The starting design was a 75-residue minibinder that sat against a strand, a helix end and nearby loops of Endonuclease V from Gammaproteobacteria.

Starting design: QDVDVTLRMKDPDGKDLRIYAVFDEDGKITEAKVYRLDDDGDVVDDGDRDDDARRFVAAKISQYVFADDDDLRRQ

Target: MKLAIDVHYNGDDYAIASGVLFKDWESAEVEAVVSVRVDEILPYQSGSFYKRELPCVLALLKKIKIEPEIIVIDGYVTLGDDQTDGLGAHLYKAIDSKIPIIGVAKNSFSGTGEKYQVFRGDSKKPLYITTAGMNLETAKNKIKSMHGKFRIPTILKRVDSECRQIVLP

Here is the predicted structure of the unmutated complex.
Amino acid sequence: MKLAIDVHYNGDDYAIASGVLFKDWESAEVEAVVSVRVDEILPYQSGSFYKRELPCVLALLKKIKIEPEIIVIDGYVTLGDDQTDGLGAHLYKAIDSKIPIIGVAKNSFSGTGEKYQVFRGDSKKPLYITTAGMNLETAKNKIKSMHGKFRIPTILKRVDSECRQIVLP
Amino acid sequence: QDVDVTLRMKDPDGKDLRIYAVFDEDGKITEAKVYRLDDDGDVVDDGDRDDDARRFVAAKISQYVFADDDDLRRQ
């Protein structure tokens, strides 16, 4: 079982952290979607955004009974050429380095080299892949193999839309 | 922190189900619904089956999230 996570902020009021559980990299099939509302979030801080998002991700993980074999996040595990800790590195440490983290970022970060780039479909803009506890080229191949004909995999598009939704019956 | 869970699966006849539940901070279910979808994706009304749906929801959703199983059975 694999878990893809994303977080959506409603100003400084609350956040929705959503996780999509899925079995197969190449499938569009979703096993479950789990969402947590976090009512007490830190104000946005430039240069330290992981401090705002990490508690939201951890709140979600605390509710999920199934231990995923891999966690995929929207963002970087490491930042730049000096390998500064990003959200994914902080998450990896916070879960005692037990579960590999794949960071999938949609925008470049300063100093991010070509080795982190994955092109999908006909897109001329890559995804940027970073990892903790997993081989980078293996992770890049898994993300490239994911379902969908566009830059963003179907599963990652699903988790993004889930955290933005008002959940109604 | 409330937890919202959506599960999609097929029933034994191959028809789509959408299962929805909300859990409170103590793991108690405060809302549970099962939506049966027809071939066009429209929700089938199932008013008299809500108690069976809640038991089904409890069994399926507790596989994915921490919940108070005793509260699920009492609802």

The binder's Val3 rested on target Val36 and Lys63, while its Tyr20 and Tyr35 met the target's C-terminal tail. Binder Tyr64 lay against target Leu21, Ala32 and Ile66, and binder Ser62, Tyr64 and Phe66 made backbone hydrogen bonds with target Lys65 or Lys63. All structures and binding outcomes here were computed, not measured.

## Variant 1

The variant with p.Val3Glu, p.Val5Glu, p.Leu7Val and p.Tyr35Thr was predicted to bind far more weakly than the starting design, which remained the current lead. It could not be placed reliably on the target. Binder Val3 and Val5 had faced target Val36 and Val34, so charges beside this nonpolar surface may have been costly, though no change was isolated.

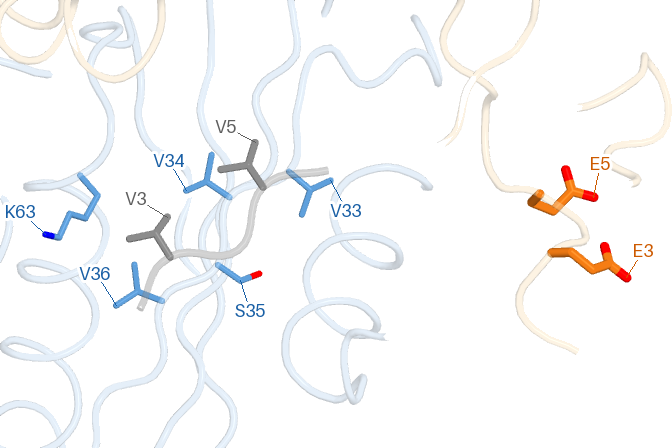
p.Val3Glu and p.Val5Glu overlaid on the earlier pose, with old side chains gray, new ones orange, and target Val34, Val36 and Lys63 blue. The close-ups each come from a single predicted structure, whose polar contacts are dashed; some don't hold up in repeat predictions, and the text doesn't count them.

## Variant 2

The binder was modified through p.Tyr64Ser and p.Val65Leu, and its predicted affinity fell sharply. No dependable binding position emerged. Serine probably could not cover target Leu21, Ala32 and Ile66 as the aromatic ring had, although leucine may also have fitted poorly against target Val34.

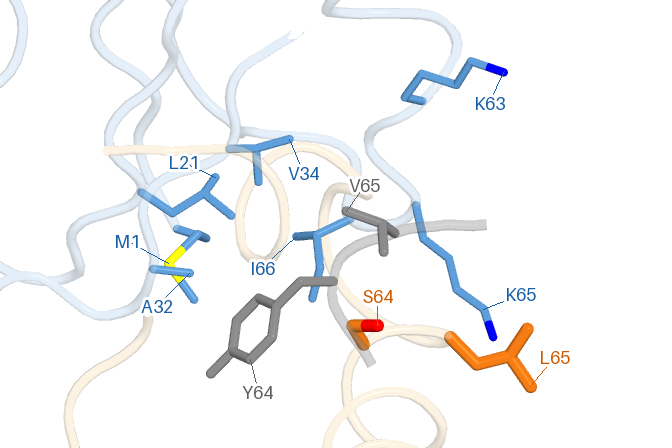
p.Tyr64Ser and p.Val65Leu overlaid on the earlier pose, beside target Leu21, Ala32, Val34 and Ile66.

## Variant 3

The variant with p.Tyr20Leu and p.Lys33Leu was expected to show weaker binding than the current lead. Its placement was uncertain. Binder Tyr20 had leaned on target Val167, whereas binder Lys33 had no regular partner, making loss of the ring the likelier cause.

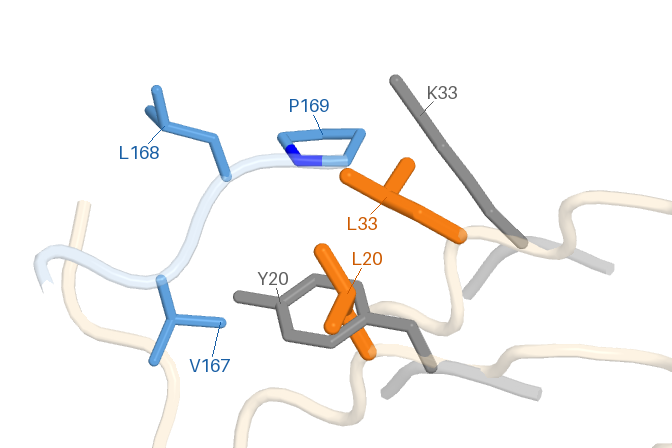
p.Tyr20Leu and p.Lys33Leu overlaid on the earlier pose, with target Val167, Leu168 and Pro169.

## Variant 4

The variant with p.Gln63Arg and p.Ala67Val was a stronger binder in the prediction and became the current lead. Binder Gln63 had only grazed target Lys65 and Ile66, but the longer, positive arginine formed a salt bridge with target Glu31. Binder Tyr64 also hydrogen-bonded to that glutamate while leaving target Ile66, and binder Val5 and Phe23 settled against target Lys63. Binder position 67 made no lasting contact, so arginine seemed the likelier contributor.

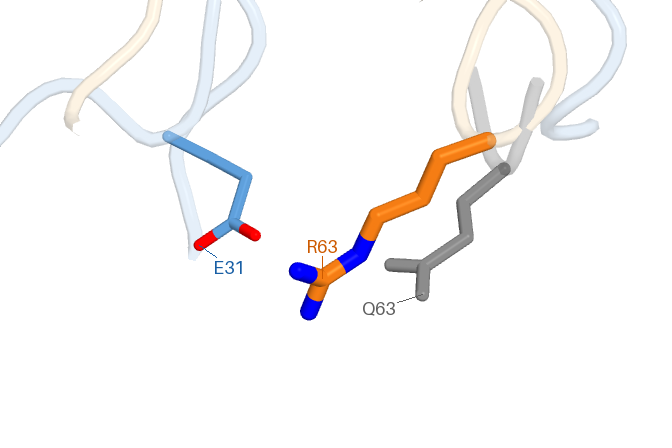
p.Gln63Arg with target Glu31.

## Variant 5

With p.Leu7His and p.Arg8Thr, the binder's computed affinity dropped steeply. The complex was no longer well defined. Binder Arg8 had paired its backbone with target Val33 and formed a salt bridge with target Glu162, despite the nearby positive target Arg158. Threonine could not replace that bridge, and histidine may have disturbed a strand position suited to a hydrophobic residue.

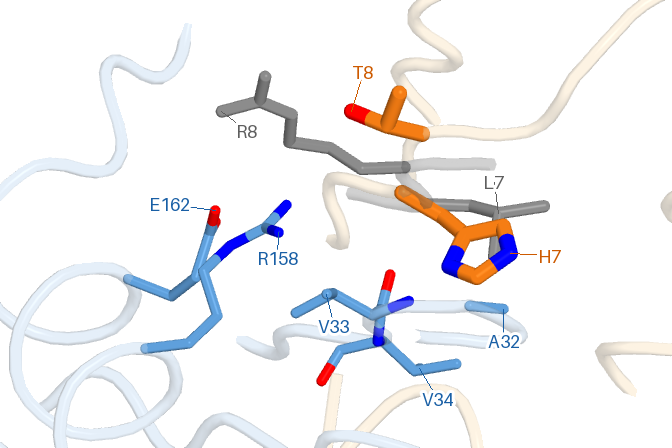
p.Arg8Thr and p.Leu7His overlaid on the earlier pose, near target Val33, Arg158 and Glu162.

## Variant 6

The variant carrying p.Val5Asn and p.Phe66Glu was expected to bind much more weakly than the current lead. It found no convincing orientation. Binder Val5 had nestled against target Val36 and Lys63, and binder Phe66 against target Lys63, Ile64 and Lys65. Asparagine is polar and favors strands less than valine, a plausible cost that could not be separated from the glutamate's effect.

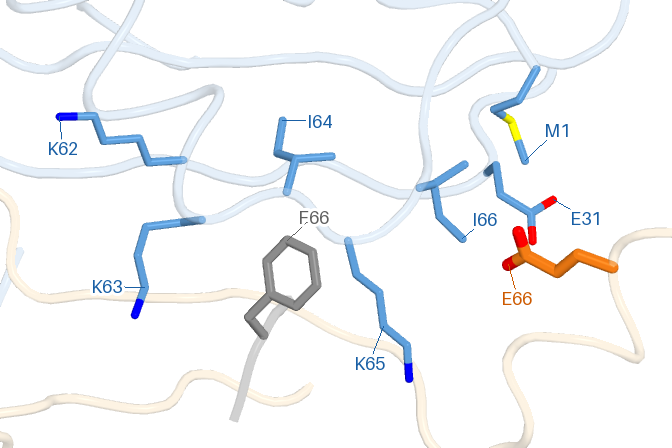
p.Phe66Glu overlaid on the earlier pose, beside target Lys63, Ile64 and Lys65.

## Variant 7

The variant combining p.Asp4Pro, p.Thr6Ala, p.Gly47Asp and p.Phe66Asp was modelled as a far weaker binder than the current lead. Its position on the target was unresolved. Binder Asp4 and Thr6 had paired backbone to backbone with target Arg37 and Ser35. Proline lacks an amide hydrogen and distorts strands, so it may have broken this pairing, though the other changes could have contributed.

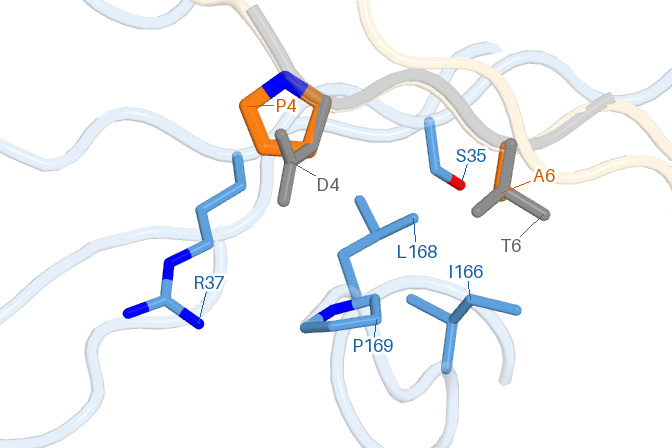
p.Thr6Ala and p.Asp4Pro with target Ser35, Arg37 and Leu168.

## Variant 8

The changes p.Gly27Asp and p.Tyr64Phe raised the binder's predicted affinity, and both were kept. Binder Asp27 formed a salt bridge with target Lys63 where glycine had offered no contact, although binder Phe23 left that lysine. Binder Phe64 lost the hydrogen bond to target Glu31 but still covered target Leu21 and Ala32, suggesting that the ring mattered more than the hydroxyl.

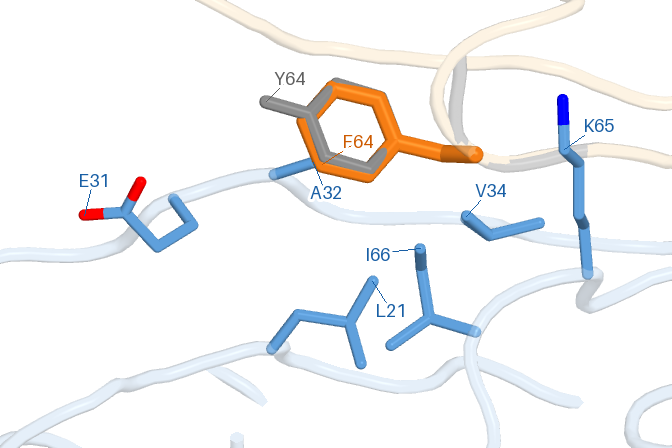
p.Tyr64Phe with target Leu21, Glu31, Ala32 and Lys65.

## Variant 9

The variant with p.Met9Leu and p.Phe66Asp was expected to bind more strongly and became the current lead. Binder Leu9 sat against target Ala32, which methionine had only brushed. Binder Asp66 gave up the ring's packing and a backbone bond, but binder Asp27 gained a salt bridge with target Lys62, and binder Val3 and Phe23 regained target Val36 and Lys63, respectively. The ring at binder position 66 was evidently dispensable here.

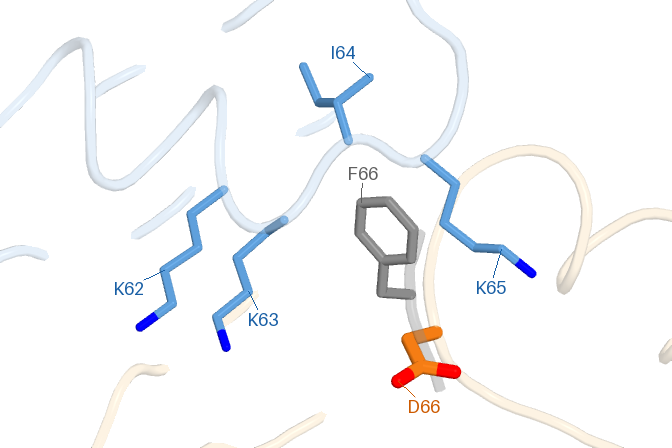
p.Phe66Asp with target Lys62, Lys63, Ile64 and Lys65.

## Variant 10

The variant with p.Leu9Met and p.Arg63His was predicted to be a far weaker binder than the current lead. Methionine lost leucine's fit against target Ala32, a possible cause. Binder Arg63 had by now only skimmed the target, while histidine met target Ile66 and binder Asp66 gained a backbone bond, so the contacts did not explain the size of the drop.

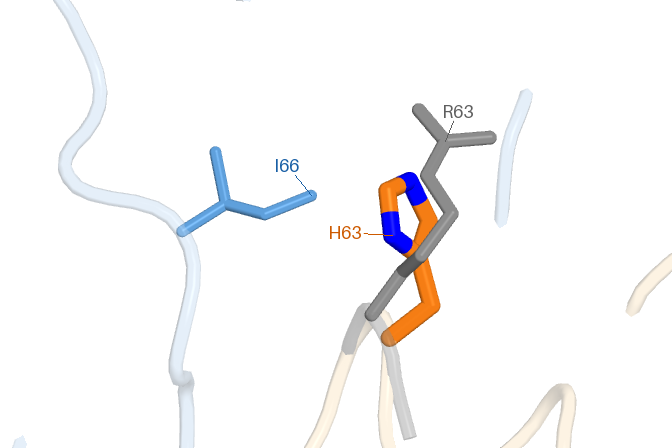
p.Arg63His with target Ile66.

## Variant 11

The binder was altered through p.Asp4His and p.Thr6Ala, and its modelled affinity rose, making this the current lead. Both positions kept their backbone bonds to target Arg37 and Ser35. Histidine added packing and another hydrogen bond with that arginine, perhaps outweighing binder Val3's lost contact with target Val36. With alanine now tolerated too, proline looked more clearly like the liability in variant 7.

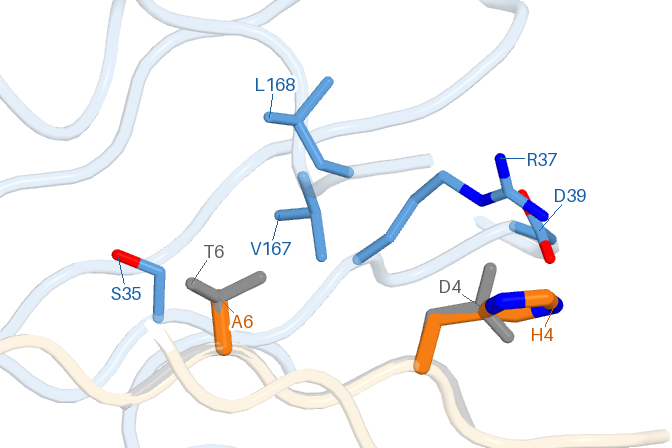
p.Asp4His and p.Thr6Ala with target Ser35, Arg37 and Leu168.

## Variant 12

The variant with p.Val3Thr, p.Ile29Leu, p.Val34Ala and p.Ser62Arg was expected to show stronger binding, and all four changes were carried forward. Binder Thr3 and Arg62 touched the target less than their predecessors, and binder Leu29 and Ala34 stayed off the interface. However, binder His4 traded side-chain contacts with target Arg37 for target Leu168 and Pro169, and binder Ala6 reached target Ile66. This shift toward the nonpolar tail may have helped, although binder Tyr20 lost target Pro169.

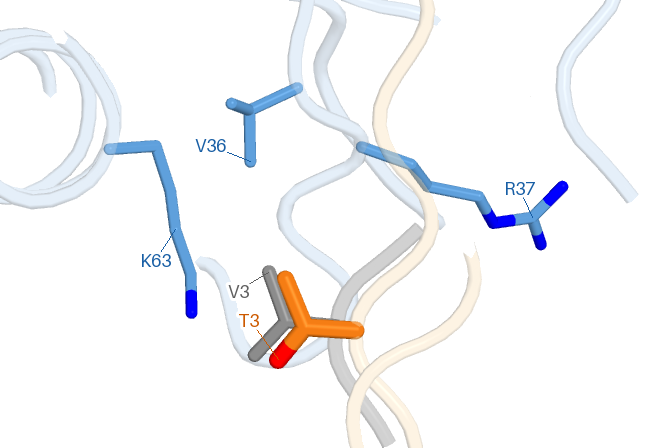
p.Val3Thr with target Val36, Arg37 and Lys63.

## Variant 13

The variant with p.Lys28Arg and p.Asp51Gly was about equal to the current lead in predicted binding and was not kept. Neither position engaged the target consistently, before or after.

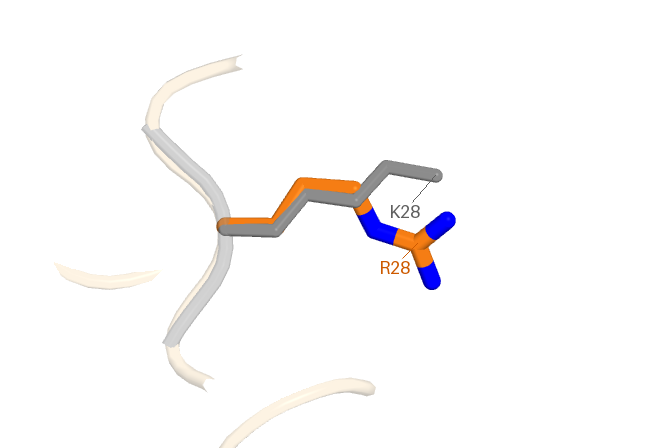
p.Lys28Arg, with no target residue close enough to draw.

## Variant 14

After p.Asp2Asn, p.Lys33Arg, p.Tyr35Lys and p.Val43Ile, computed affinity held roughly steady, and the current lead stayed. Binder position 2 only grazed target Asp39 in either form. The others had no stable partner, including binder Tyr35, which no longer rested on the target's tail.

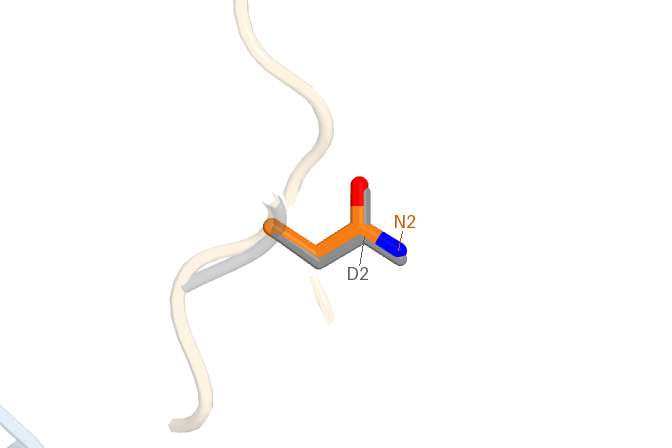
p.Asp2Asn, with no target residue within drawing range.

## Variant 15

The variant with p.Thr3Glu and p.Phe23Trp was expected to bind far more weakly than the current lead. Binder Glu3 gained a salt bridge with target Lys63, but binder Asp27 lost its own, and the bulky tryptophan scarcely met that lysine. Binder His4 and Arg8 also lost packing against target Leu168 and Glu162. The changes seemingly disrupted more useful contacts than they supplied.

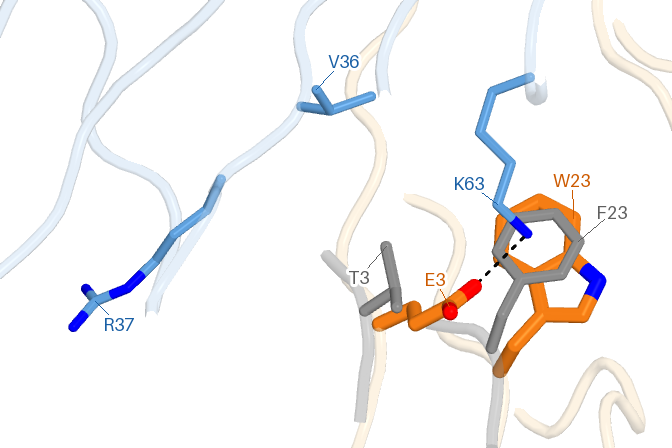
p.Thr3Glu and p.Phe23Trp with target Val36, Arg37 and Lys63.

## Variant 16

The variant with p.Asp26Asn and p.Asp40Ala was predicted to bind much like the current lead and was set aside. Both changes removed negative charges from loop positions without persistent target contacts, which probably explains the indifference.

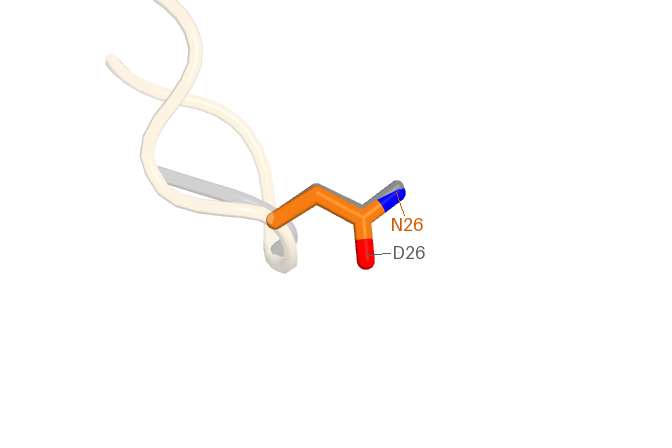
p.Asp26Asn, with no target residue near enough to show.

## The final design and what the target favored

The best design overall was variant 12: QDTHVALRLKDPDGKDLRIYAVFDEDDKLTEAKAYRLDDDGDVVDDGDRDDDARRFVAAKIRRFVDVDDDDLRRQ

It accumulated the changes of variants 4, 8, 9, 11 and 12 and was predicted to bind far better than the start, with a confidently modelled interface.

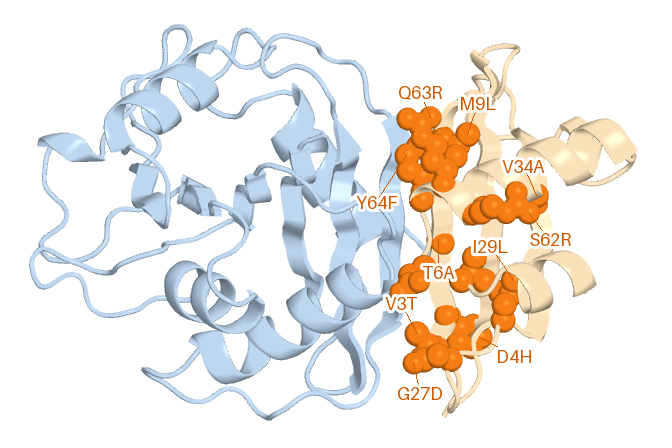
The final complex, with the target pale blue, the binder pale orange and side chains that differ from the start as orange spheres.

The predictions favored a binder strand whose positions 4, 6 and 8 paired with the backbone of target Arg37, Ser35 and Val33. Along it, binder His4 and the small Ala6 met the target's nonpolar tail, hydrophobic Val5 and Leu9 covered target Val36 and Ala32, and positive Arg8 paired with target Glu162.

They also favored an aromatic ring at binder position 64 over target Leu21, Ala32 and Ile66, binder Phe23 against target Lys63, and an acidic binder residue 27 beside target Lys62 and Lys63. Binder position 66 ended up bonding through its backbone and needed no ring. Binder Arg63 was retained, but finished near the like-charged target Lys23, leaving its role unclear.

The computed losses argued against glutamate at binder position 3, proline at 4, polar residues at 5, tryptophan at 23, and removing Arg8 or the rings at 20 and 64. Because every variant combined changes, each single-residue preference remained an inference.